The target is a DUF2508 domain-containing protein from Bacillota.

Target sequence: MKKEDIARFFSELSSFLLEDQDGTVKPQEFSLSDEVKKAHMELLSAEKYFQSVTDPDLVDHAIYTMEAARRKFIYLLKKAREQGITSGKQ

Starting binder: SEEEEEEEEALLLMLSLLRQIITETKIRIEELIKELKKSRAYHAKYGKAPSSAAVLERKIKALEEFLAELEEELEKVEEEEEEAEEEQ

Structure prediction before any mutation:
């Protein structure tokens, strides 16, 4: 895996996060890229749940769900960056 | 060199992403604060119990904690970028 692949990965992720609402889901080459995309989708779902909840008995659950999804997403972003910089070098 | 440019590009993209998420979180907090004020004003005008205020307050606190963690992560990434520049 080359460093150009890592840079393209972050660019693709940035574009995906910033704009695309087509809902086009393509199972590309999996691995860490797939994990980050899954975590991002989980975060978006958890954020929608958090925004829509009005039931006091569910608000804590929505908070924990969003927190878990956020921590996973940030962790995987950091992992993808670190592995691409250190292990993707020839 | 090309290696350093590619590493810089990936770092800058991560910074951009973190900054965007932080900005969106701040906007969401402001929106919830405005909604909280509306909920309290409605209660004062119509005398209806404002159960939504407690939910909104919990949501605001959760986002503020999330924001603080994101800002700390951004500082770590910015320190990494500064250290890379100082080595050469």

All structures and binding outcomes here are computed predictions, not measurements.

## Mutant 1: E69Y, E80Q

Binder E69 forms salt bridges with target R70 and R71, and binder E80 with target R81. Replacing both is predicted to leave the complex about as stable. The binder shifts, with Y69 resting on R71 and Q80 hydrogen bonding to R81, perhaps making up for the lost charge pairs. The starting design remains the template.

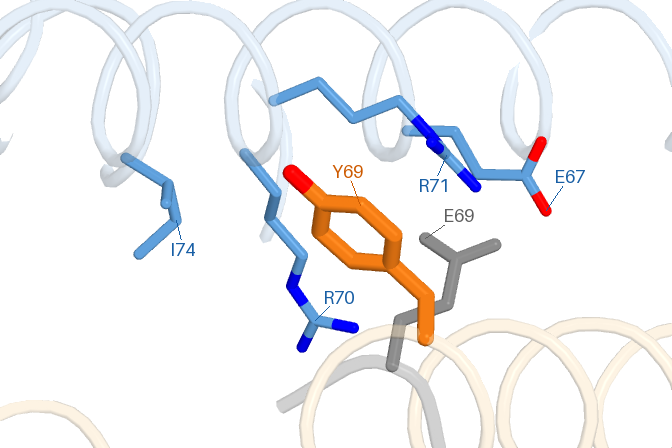
E69Y near target E67, R70, R71 and I74, with the old side chain gray, the new one orange and target residues blue. The close-ups each come from a single predicted structure, whose polar contacts are dashed; the text counts only contacts that most of the models share.

## Mutant 2: L11I, K59Q

Binder L11 lies against target R81, while binder K59 touches target F50 and V53 and hydrogen bonds to the backbone of F50, Q51 and V53. Predicted stability hardly changes, so the template stays. I11 has no steady partner and Q59 keeps only F50, but new packing by binder L18 and F66 may compensate.

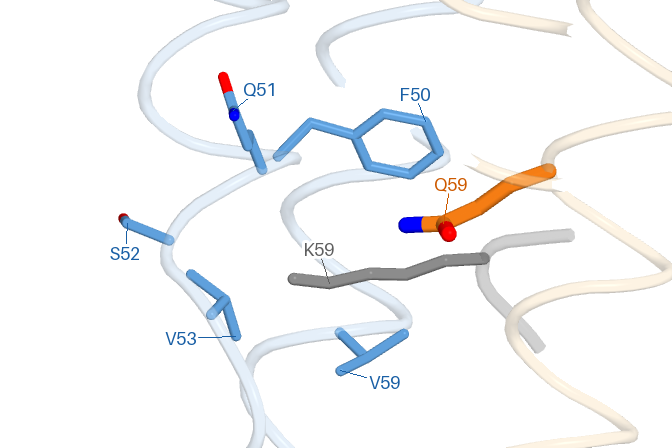
K59Q with target F50, Q51, S52, V53 and V59.

## Mutant 3: L63R, E80A

Binder L63 packs against target F50 and M66, and binder E80 pairs with target R81. These mutations are predicted to be roughly neutral and are not kept. R63 still meets F50, probably through its nonpolar stem, and A80 finds target I85.

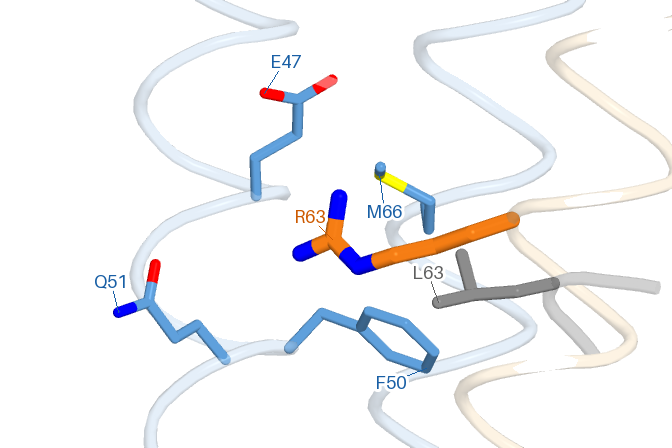
L63R with target E47, F50, Q51 and M66.

## Mutant 4: E3A, L18I

Binder E3 forms a salt bridge with target K3, and binder L18 only grazes target I74. The prediction shows no clear change, and both mutations are dropped. A3 has no lasting contact, while I18 settles on target F73 and L77, so gains and losses may cancel.

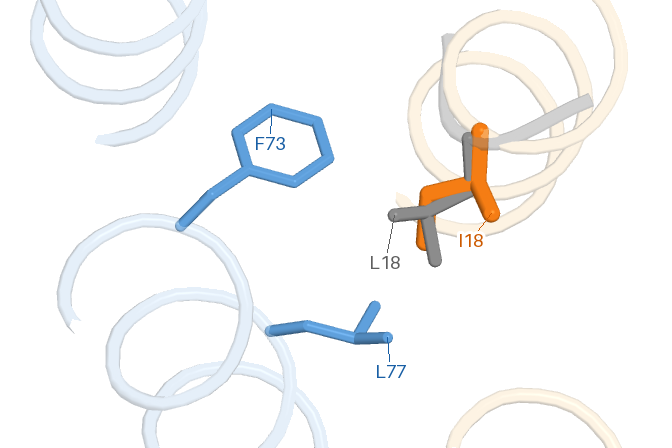
L18I with target F73 and L77, the old binder overlaid on the new pose.

## Mutant 5: M14W

Binder M14 sits against target L77, K78 and R81. Tryptophan is predicted neither to stabilize nor to destabilize the complex, leaving the template unchanged. W14 reaches target V36, F73, L76 and L77, but the binder moves and gives up other packing, which may offset this greasier contact.

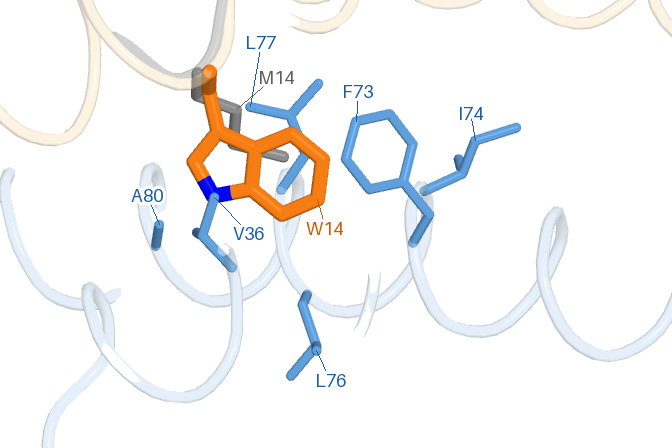
M14W with target V36, F73, L76 and L77, the old binder overlaid.

## Mutant 6: E9T

Binder E9 has no consistent target partner. Threonine makes little difference to predicted stability and is not retained. Although the pose moves, T9 finds no partner either, suggesting this position contributes little.

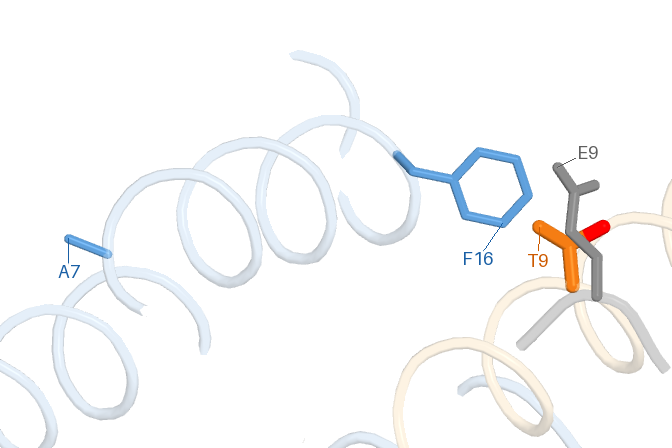
E9T with target A7 and F16.

## Mutant 7: E7R, L17I, E69D

Binder E7 contacts target I85 and K89, binder L17 touches target L17 and L77, and binder E69 pairs with target R70 and R71. This combination is predicted to stabilize the complex and becomes the template.

R7 now touches target G84, and I17 meets target H40 and F73. D69 keeps the R70 salt bridge, though near the like-charged target E67. Binder A10, L11 and L13 gain target L32, A80 and V36, respectively. Better seating of the first helix may explain the gain, but no single mutation can be credited.

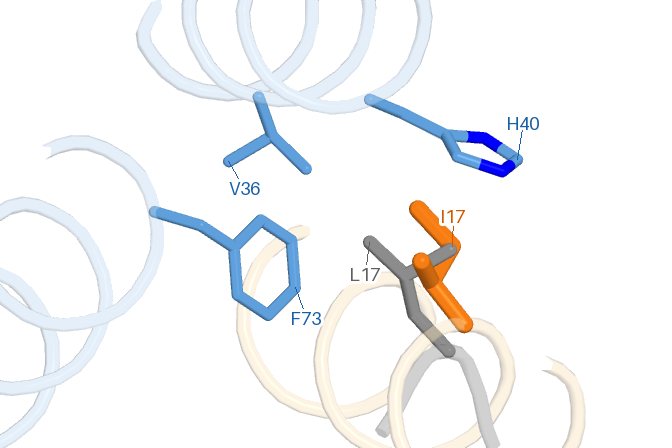
L17I with target V36, H40 and F73, the old binder overlaid.

## Mutant 8: R7S, L13W

Binder R7 rests on target G84, and binder L13 on target V36 and K37. The pair is predicted to destabilize the complex and is discarded. S7 and W13 merely brush target K89 and K37, and the recently gained L32 and A80 contacts vanish. The first helix seems to lose its seating, through either mutation or both.

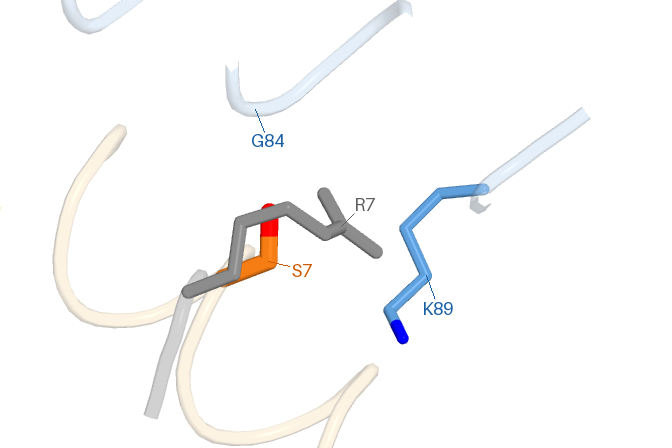
R7S with target G84 and K89, the old binder overlaid.

## Mutant 9: R58K, E65K

Binder R58 touches target V59 and pairs with target D60, while binder E65 has no steady contact. The lysines are predicted to stabilize the complex, and both enter the template. K58 keeps those partners and adds target I63, a plausible benefit. K65 lies near the positive target R70, so its contacts do not explain the gain.

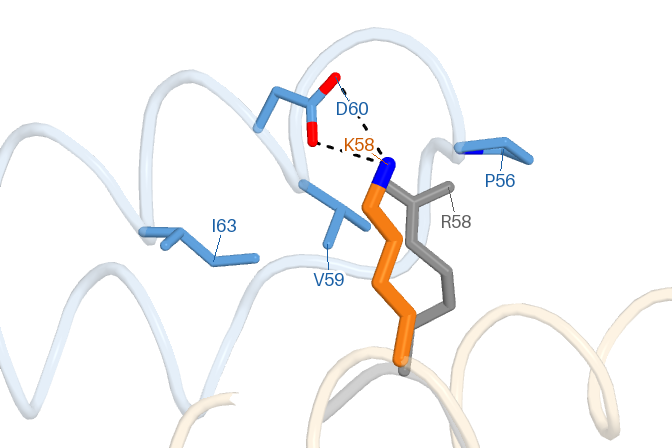
R58K with target P56, V59, D60 and I63.

## Mutant 10: L13D, I17P

Binder L13 packs against target V36, and binder I17 against target H40 and F73. A large destabilization is predicted, so the template stands. D13 loses its contact, whereas P17 keeps both partners. Proline disrupts helical hydrogen bonding and aspartate suits a greasy patch poorly, so either could be responsible.

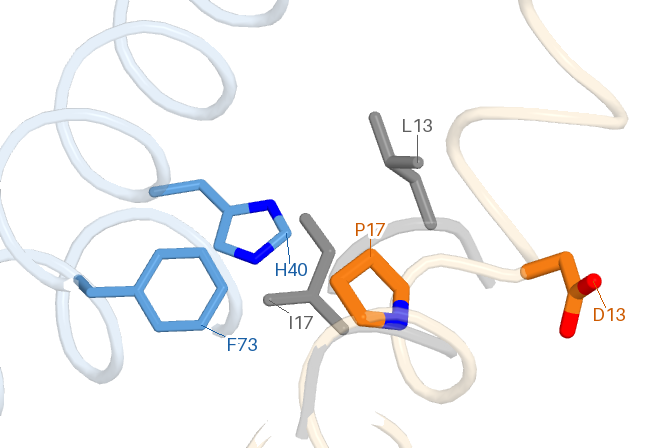
I17P and L13D with target H40 and F73, the old binder overlaid.

## Mutant 11: R7E, M14E, K26R

In the template, binder R7 touches target Q83, binder M14 covers target V36, F73, L76 and L77, and binder K26 has no regular partner. The mutant is predicted to destabilize the complex and is set aside. E7 moves to target I85, and R26 stays unengaged. E14 forms a salt bridge with target R81, which may not repay leaving the hydrophobic patch.

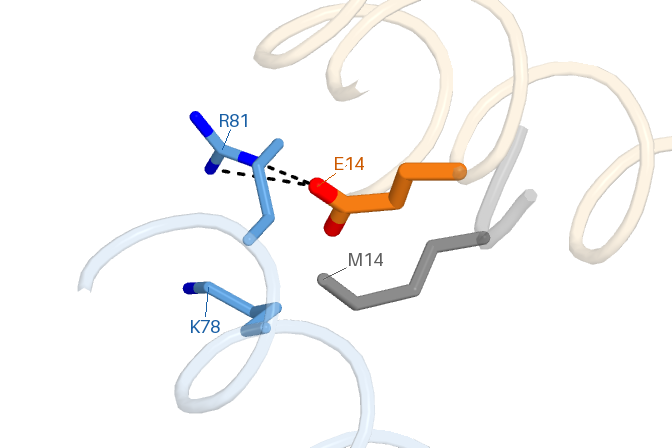
M14E with target K78 and R81, the old binder overlaid.

## Mutant 12: R7E, F66I, V77E

Binder R7 contacts target Q83, binder F66 lies on target L43, M66 and R70, and binder V77 touches target R81. Together the mutations are predicted to destabilize the complex, and none is kept. E7 makes only glancing contacts and I66 loses L43. These losses may outweigh the salt bridge E77 makes with R81.

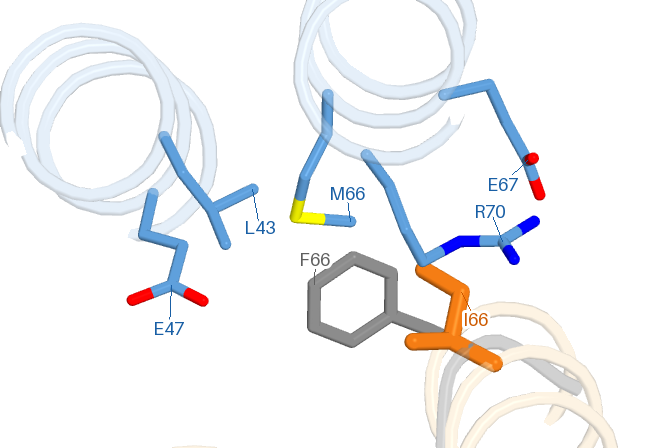
F66I with target L43, E47, M66, E67 and R70.

## Mutant 13: K59L, K76Q

Binder K59 hydrogen bonds to the target backbone at F50, Q51 and V53, while binder K76 skims target R81. The change is predicted to destabilize the complex strongly and is rejected. Q76 still skims R81. L59 packs against target F50 and I63 but cannot make the hydrogen bonds, making it the likelier cause.

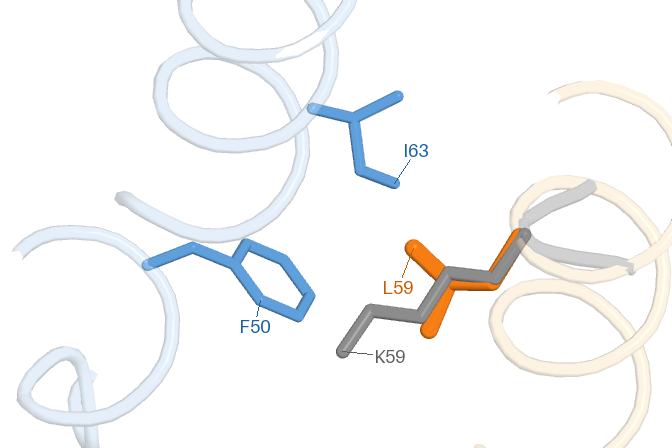
K59L with target F50 and I63, the old binder overlaid.

## Mutant 14: K59F, K65R

Binder K59 holds that same stretch of target backbone, and binder K65 sits near target R70. Predicted stability falls sharply, so the template is unchanged. R65 gains a salt bridge with target E67, but F59 keeps only F50 as the pose shifts. A nonpolar side chain again seems a poor match for backbone carbonyls.

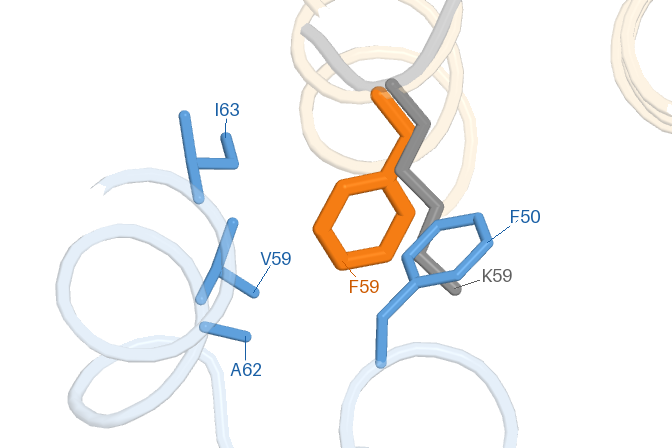
K59F with target F50, V59, A62 and I63, the old binder overlaid.

## Mutant 15: F66H

Binder F66 packs against target L43, M66 and R70. Histidine is predicted to stabilize the complex and joins the template. H66 gives up L43 but keeps the other packing and hydrogen bonds to target E47 and R70. A ring that can donate and accept hydrogen bonds likely suits this partly charged site.

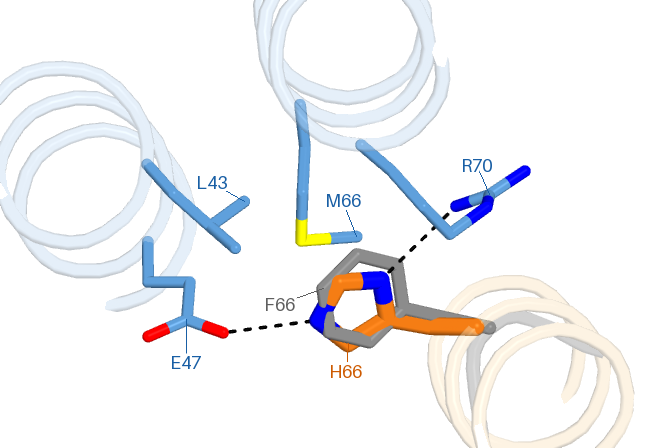
F66H with target L43, E47, M66 and R70.

## Mutant 16: K59L

Binder K59 still touches target F50 and bonds to the nearby backbone. Leucine alone is predicted to destabilize the complex severely and is not adopted. L59 packs against target F50 and M66, the binder shifts, and H66 loses its hydrogen bonds too. Lysine probably anchors the pose. Glutamine was tolerated in mutant 2 without the backbone bonds, though, so polarity itself may matter.

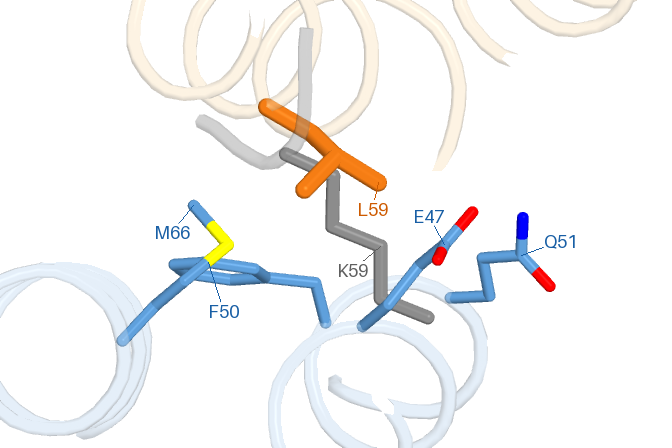
K59L with target E47, F50, Q51 and M66, the old binder overlaid.

## Mutant 17: M14Q, L70F

Binder M14 covers target V36, F73, L76 and L77, and binder L70 touches target R70. The prediction is that this pair stabilizes the complex, making it the new template. Q14 packs against target L77 and R81, hydrogen bonding to the L77 backbone and to R81. F70 spreads across target L43, R70, F73 and I74. Its ring may replace packing that methionine supplied, but the contributions cannot be separated.

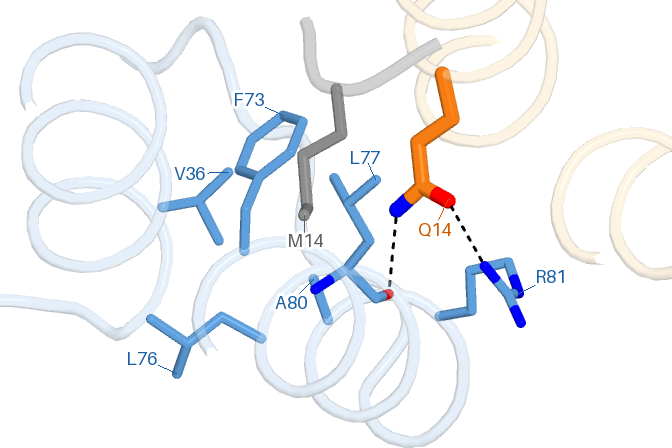
M14Q with target V36, F73, L76, L77, A80 and R81.

## Mutant 18: H66F

Binder H66 hydrogen bonds to target E47 and R70. Restoring phenylalanine is predicted to destabilize the complex greatly, so histidine stays. F66 packs against target L43, E47, M66 and R70 without those bonds, supporting the idea that this site rewards polar pairing over extra packing.

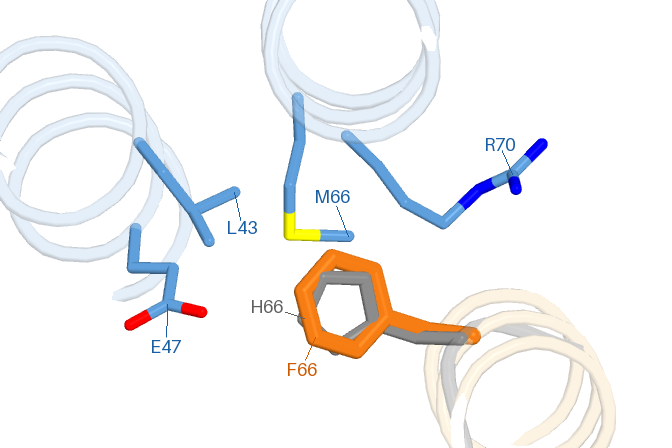
H66F with target L43, E47, M66 and R70, the old binder overlaid.

## What the predictions favor

The best design is mutant 17, carrying E7R, M14Q, L17I, R58K, E65K, F66H, E69D and L70F. It is predicted to form a far more stable complex than the starting binder, with a confidently modelled interface.

Final binder: SEEEEEREEALLLQLSILRQIITETKIRIEELIKELKKSRAYHAKYGKAPSSAAVLEKKIKALEKHLADFEEELEKVEEEEEEAEEEQ

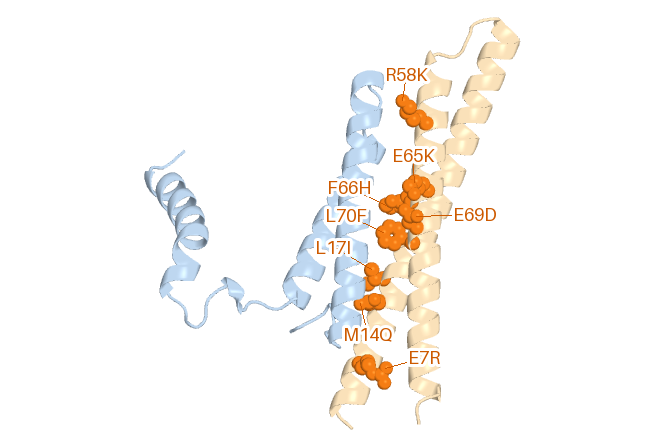
The final complex, with the target pale blue, the binder pale orange and mutated side chains as orange spheres.

The clearest predicted preferences are on the binder's second helix: K59 for the target backbone at F50, Q51 and V53, and H66 for target E47 and R70. Around them, binder V55, A62, L63 and F70 cover the target's nonpolar stripe from P56 through F50 and M66 to I74. Binder K58 pairs with target D60, and acidic D69, E73 and E80 meet target R70 and R81, although the salt bridges at 69 and 80 appeared dispensable early on.

On the first helix, the favored design places hydrophobic I17 and L18 against target F73 and L77, with neutral, polar Q14 bonding to L77 and R81. Q14, I17, K58 and F70 all arrived with other mutations, so their individual value is less certain.

The predictions argue most firmly against hydrophobic residues at binder position 59 and phenylalanine at 66. With less certainty, they also disfavor proline at 17, aspartate or tryptophan at 13, and glutamate at 14.